# Mutating a minibinder against a DUF6894 family protein

A methionine projects from a helix of the target, a DUF6894 family protein from Methylobacterium crusticola, offering a flexible, nonpolar side chain beside a β-strand. The binder is a 63-residue miniprotein.

Target: MPRFYFDLREGTQFTADEEGLDYPDLDAAEREAMLVAAEIAKDQLPRGRVREIAVDLRDQHGLRLLTATVSLRIEPAHSRRTARPRLNPATRPGSR

Starting binder: SERYEVYVDLERDGDYLVLIFILVDEDGDEELYAYIYIDSDGNVYVEAPPGVEASLSREVDRA

Backbone model:
Amino acid sequence: MPRFYFDLREGTQFTADEEGLDYPDLDAAEREAMLVAAEIAKDQLPRGRVREIAVDLRDQHGLRLLTATVSLRIEPAHSRRTARPRLNPATRPGSR
Amino acid sequence: SERYEVYVDLERDGDYLVLIFILVDEDGDEELYAYIYIDSDGNVYVEAPPGVEASLSREVDRA
Repeated sequence: MPRFYFDLREGTQFTADEEGLDYPDLDAAEREAMLVAAEIAKDQLPRGRVREIAVDLRDQHGLRLLTATVSLRIEPAHSRRTARPRLNPATRPGSR
Repeated sequence: SERYEVYVDLERDGDYLVLIFILVDEDGDEELYAYIYIDSDGNVYVEAPPGVEASLSREVDRA
């Protein structure tokens, strides 16, 4: 079975996976990368100033195959009350 | 001040994995909930109130 590596990025912190795990194919490794990203978000998003974490999936040759990213962004409360009626009545009017 | 305390839970609900964000306004009595659902095929669905953007995305590199 091919070996895959799950590198973690949390704000400015980067942790390379030196061990890896074996999965039958990329689809299986991708699902694991998404699960890892969700578990890290559960543990790390409440604590950090940055509301984003990423997991880089690498193969045994060092090639990055995909990145799974969890992010959370919150606008100020009074903006939510006005319901985005600015230039465009889209459901997600701009960021900061 | 418009700060929020953020709480995150991860639950399995049948065929779904659900990431739950609970946002509590420090200056008001407001609680907001956002959800990221991941189904058994790996599809991602997001349910969030206005003003909250939650995502789980994947970007695939080409060989």

The binder's fifth strand pairs with the target strand spanning L65 to I74, and binder L56 and R58 rest against the methionine, M34. All structures and effects come from comparing computed models of the complex, not from measurement. Each candidate is judged against the parent sequence, the best design up to that point.

## 1. A54->V

When introduced into this binder, A54->V improves predicted binding. In the fifth strand, alanine only grazes target S71 and L72, whereas valine packs against L72. The added nonpolar contact and valine's preference for β-strands may both help. This candidate becomes the parent sequence.

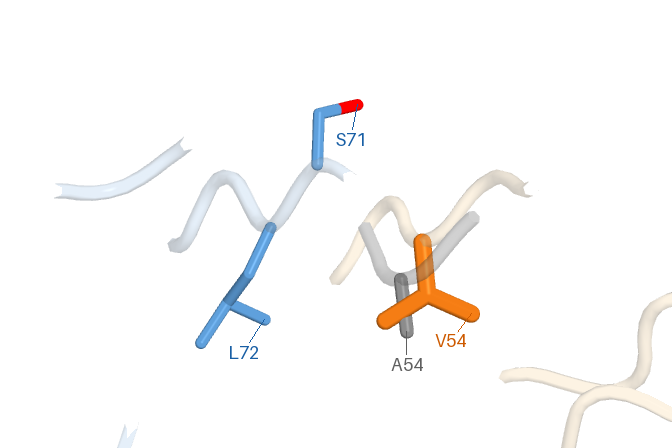
A54->V beside target S71 and L72, with the old side chain gray, the new one orange and target residues blue. The close-ups each come from a single predicted structure, whose polar contacts are dashed; the text goes by what most predictions agree on, which may be fewer bonds.

## 2. Y7->F, R58->Y and D61->E

Carrying Y7->F, R58->Y and D61->E, the binder is predicted to bind far worse than the parent sequence. Binder Y58 meets target M34, L66 and A68 but gives up arginine's salt bridge to target E30, and binder L56 loses M34. In the following loop, E61 trades a salt bridge with target R64 for a hydrogen bond to T67. Position 7 still grazes target P46. The disturbance around M34 may matter, but no mutation is isolated.

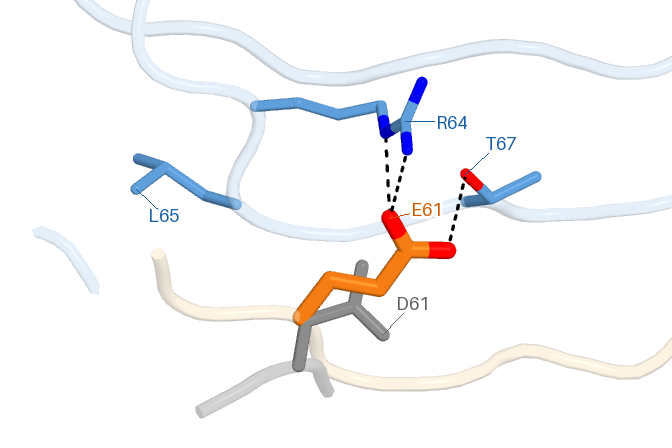
D61->E with target R64, L65 and T67.

## 3. A63->M

As for A63->M, modelled binding is essentially unaffected. Neither residue makes lasting target contact from the binder's C-terminus, so the larger side chain has nothing to bury. Binder E30 loses its salt bridge to target R80 without evident cost.

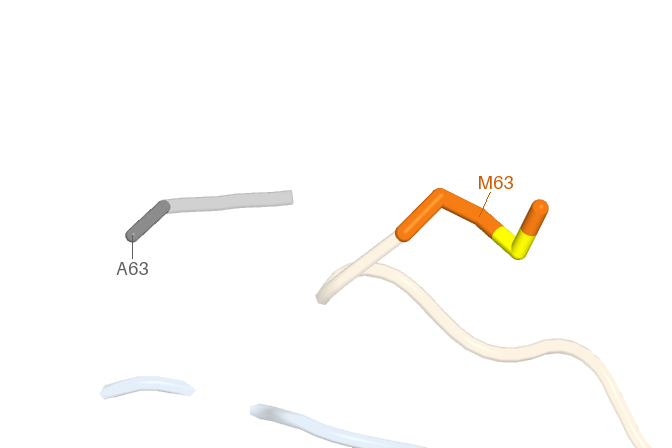
A63->M, with the old binder laid onto the new pose and no target residue close enough to draw.

## 4. E30->D, G42->T and D61->Y

Together, E30->D, G42->T and D61->Y appear to improve predicted binding. In the fourth strand, threonine packs against target R31 and M34, where glycine only brushed M34. Binder Y61 forfeits the salt bridge to target R64 but lies along R64 to T67, adding a hydrogen bond to T67. Binder D30 does not reach target R80. Broader packing plausibly outweighs the lost charge pairs, although the credit cannot be divided. All three mutations enter the parent sequence.

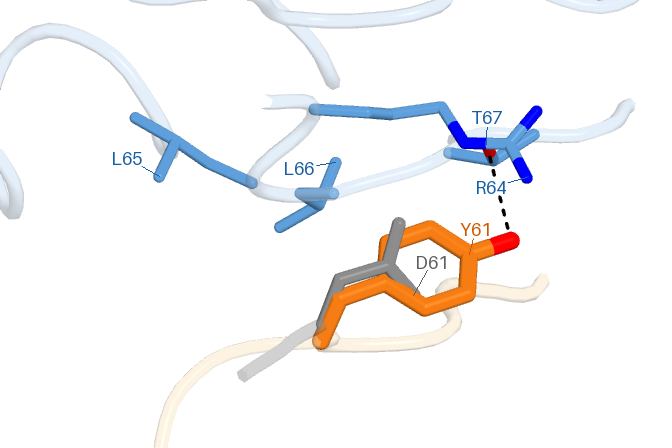
D61->Y with target R64, L65, L66 and T67.

## 5. L56->Q

With L56->Q, predicted affinity falls. Glutamine keeps leucine's contacts with target M34 and V70 and adds a hydrogen bond to the M34 backbone. That bond probably fails to repay the cost of placing a polar amide between nonpolar side chains.

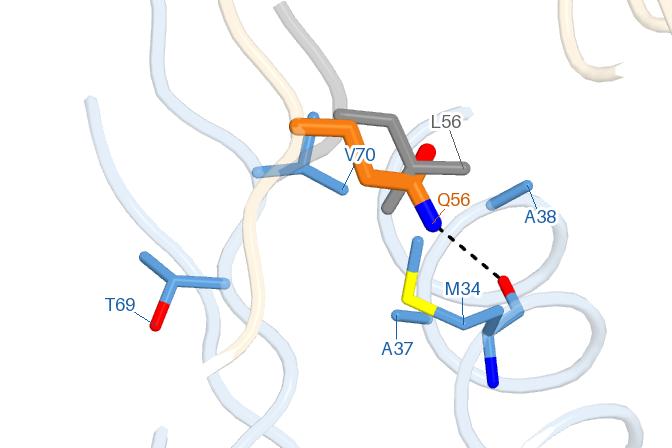
L56->Q among target M34, A37, A38, T69 and V70.

## 6. S57->T

For S57->T, the prediction is little change. Both residues pair with target T69 through the backbone, which needs nothing from the extra methyl group.

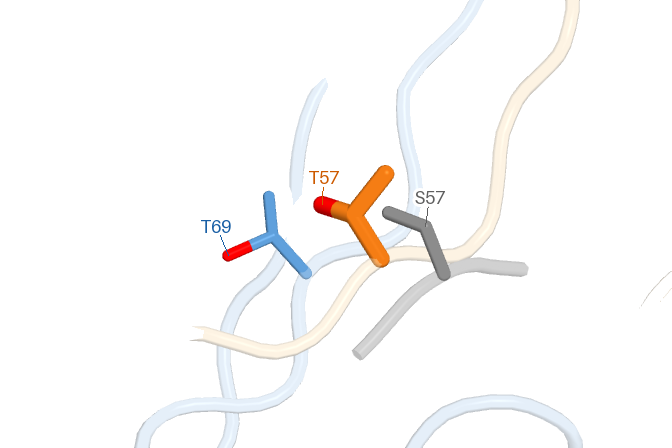
S57->T opposite target T69.

## 7. E59->A

Introducing E59->A has no appreciable effect on computed binding. This fifth-strand position keeps its backbone hydrogen bond to target T67, suggesting that the carboxylate is dispensable.

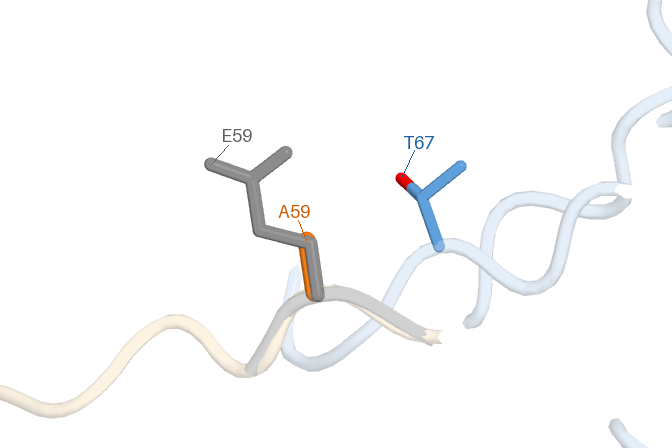
E59->A opposite target T67.

## 8. L56->P

Carrying L56->P, the binder is expected to bind far worse. Leucine's packing on target M34 and V70 gives way to glancing contact with T69 and V70. The pose shifts, and binder S55 loses its hydrogen bond to target S71. Proline probably both empties the nonpolar site and distorts the pairing strand.

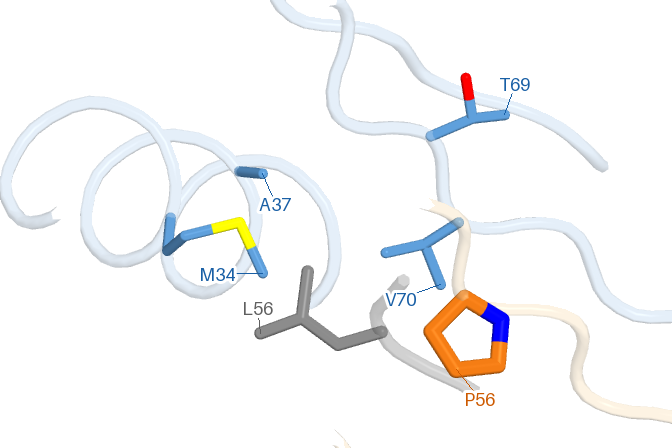
L56->P near target M34, A37, T69 and V70.

## 9. V60->I

In the case of V60->I, predicted binding holds steady. Both side chains only skim target L65 and L66 from the end of the fifth strand, so the added carbon finds little to pack against.

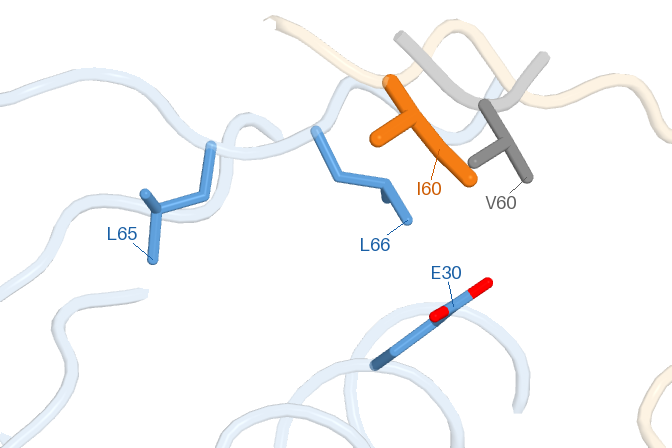
V60->I near target E30, L65 and L66.

## 10. E47->Q

E47->Q appears to leave modelled binding unchanged. Glutamate in the fourth strand has no stable partner, while glutamine touches L87 in the target's C-terminal tail. This peripheral contact seems to add little.

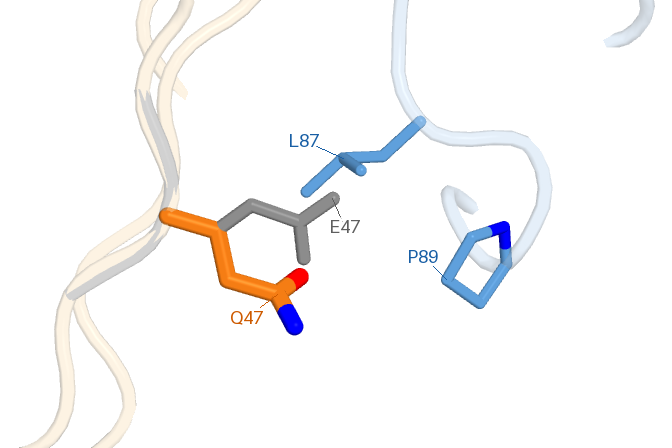
E47->Q near target L87 and P89, with the old binder laid onto the new pose.

## 11. E47->N, P50->A and R62->F

With E47->N, P50->A and R62->F, predicted affinity stays about where it was. Binder position 47 remains unengaged, and loop position 50 still grazes target R80. Binder F62 brushes target L65 and loses arginine's salt bridge to target E30. Binder R58 takes up that pairing, which may compensate.

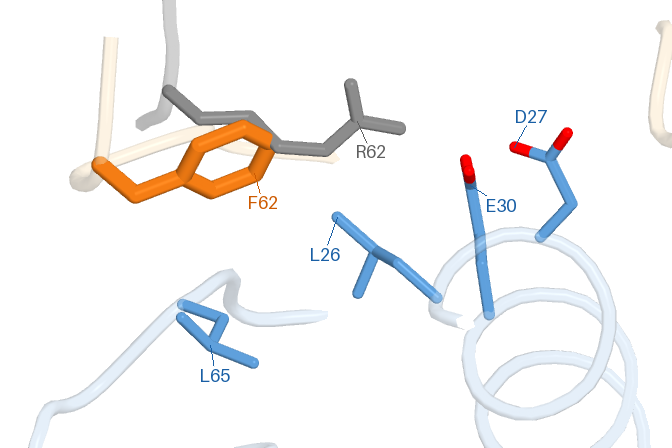
R62->F near target L26, D27, E30 and L65.

## 12. E47->S, E53->R and R62->I

In short, E47->S, E53->R and R62->I likely make no difference to computed binding. At the start of the fifth strand, E53 forms a salt bridge with target R73 but lies near the like-charged E75. Arginine pairs with E75 instead and keeps the backbone bond to R73, plausibly an even exchange. Binder S47 and I62 make no lasting contact, leaving target E30 without its bridge from position 62.

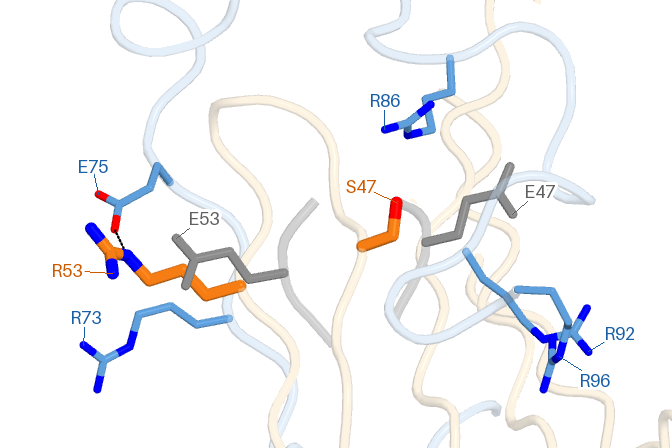
E53->R and E47->S with target R73, E75, R86, R92 and R96.

## 13. R62->K

When introduced alone, R62->K has no clear effect on predicted binding. Lysine keeps the positive charge but not the salt bridge to target E30, suggesting that this loop interaction is worth little.

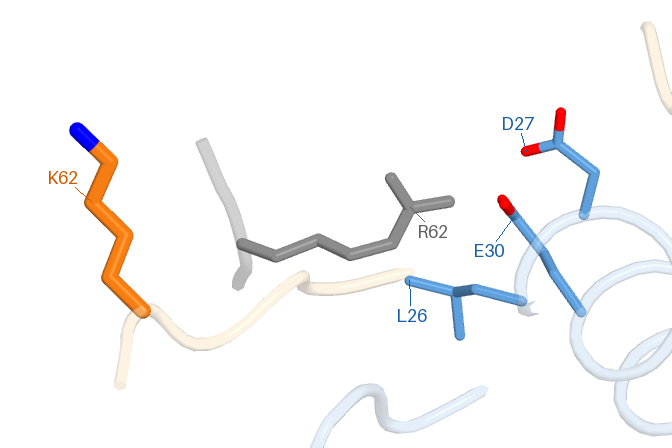
R62->K near target L26, D27 and E30.

## 14. L56->E

Carrying L56->E, the binder is predicted to bind worse than the parent sequence. Glutamate still lies against target M34 and V70, while binder Y61 loses its packing on target T67. As with glutamine, polarity is the likely problem: the carboxylate gains no counter-charge in this nonpolar site.

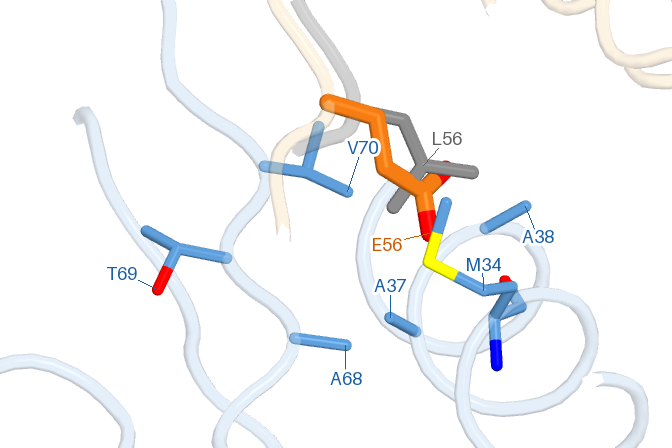
L56->E among target M34, A37, A38, A68, T69 and V70.

## 15. E47->H, E53->P and R58->N

As for E47->H, E53->P and R58->N, modelled binding suffers greatly. The pose shifts. Binder P53 keeps a backbone bond to target R73 but loses the salt bridge. Binder N58 hydrogen-bonds to target E30 and retains M34 but no longer reaches L66, and binder H47 remains unengaged. Proline may strain the strand, or asparagine may be too short; their effects are not separated.

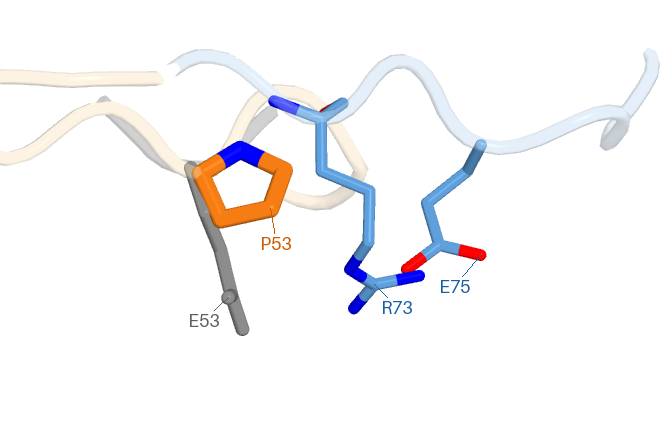
E53->P with target R73 and E75, the old binder laid onto the new pose.

## 16. E47->S

E47->S alone appears not to alter predicted binding. Neither side chain holds a target contact. Binder E53 loses its salt bridge to target R73, apparently without penalty.

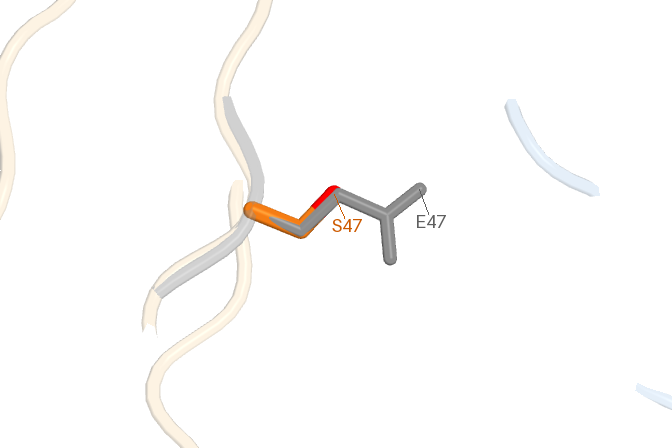
E47->S, with the old binder laid onto the new pose and no target residue close enough to draw.

## 17. V54->A, S57->D and Y61->D

With V54->A, S57->D and Y61->D, predicted affinity falls. Binder D61 retains target R64 and the backbone bond to L65, but loses tyrosine's packing on L65 to T67 and its hydrogen bond to T67. Binder D57 still pairs with target T69, and position 54 only grazes S71 and L72 with either residue. The lost aromatic surface is a plausible cause, though alanine and aspartate also suit strands less well than the residues they replace.

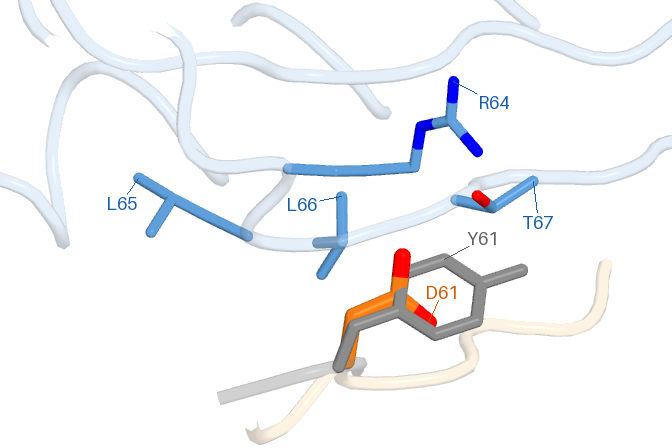
Y61->D with target R64, L65, L66 and T67, the old binder laid onto the new pose.

## What the target wants from a binder

The best design is candidate 4, carrying E30->D, G42->T, A54->V and D61->Y. It is predicted to bind better than the starting binder, with a confidently modelled interface.

Final binder: SERYEVYVDLERDGDYLVLIFILVDEDGDDELYAYIYIDSDTNVYVEAPPGVEVSLSREVYRA

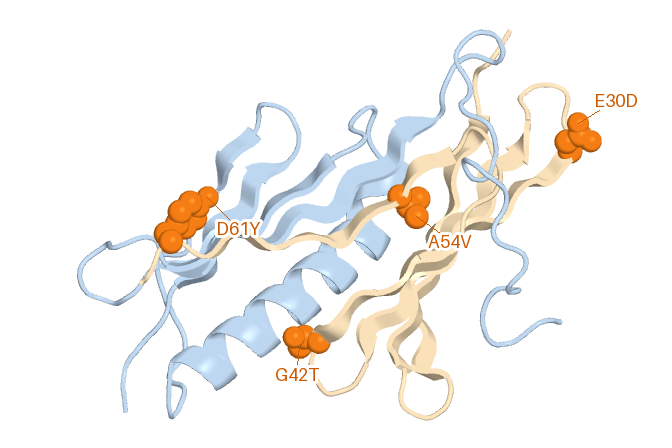
The final complex, with the target pale blue, the binder pale orange and side chains that differ from the start as orange spheres.

The predictions favor a regular strand whose backbone, at binder positions 51 to 61, pairs with alternate target residues from E75 to L65. The clearest side-chain preference is for nonpolar leucine at binder position 56, against target M34 and V70. Valine is favored at 54, near target L72. Tyrosine at 61 and threonine at 42 extend the packing, though their support comes only from combined mutations. Arginine at 58 is worth keeping, since both candidates that replace it, alongside other changes, fare far worse.

Binder Y4, V6, V8, L10, L19, F21 and L23, never varied here, provide a largely nonpolar face against the target helix from A38 to P46 and against L72 and I74. Binder positions 47, 57, 59, 60, 62 and 63 tolerate at least some substitution, and peripheral salt bridges seem expendable. The models argue against polar or charged residues at position 56 and against proline in the pairing strand.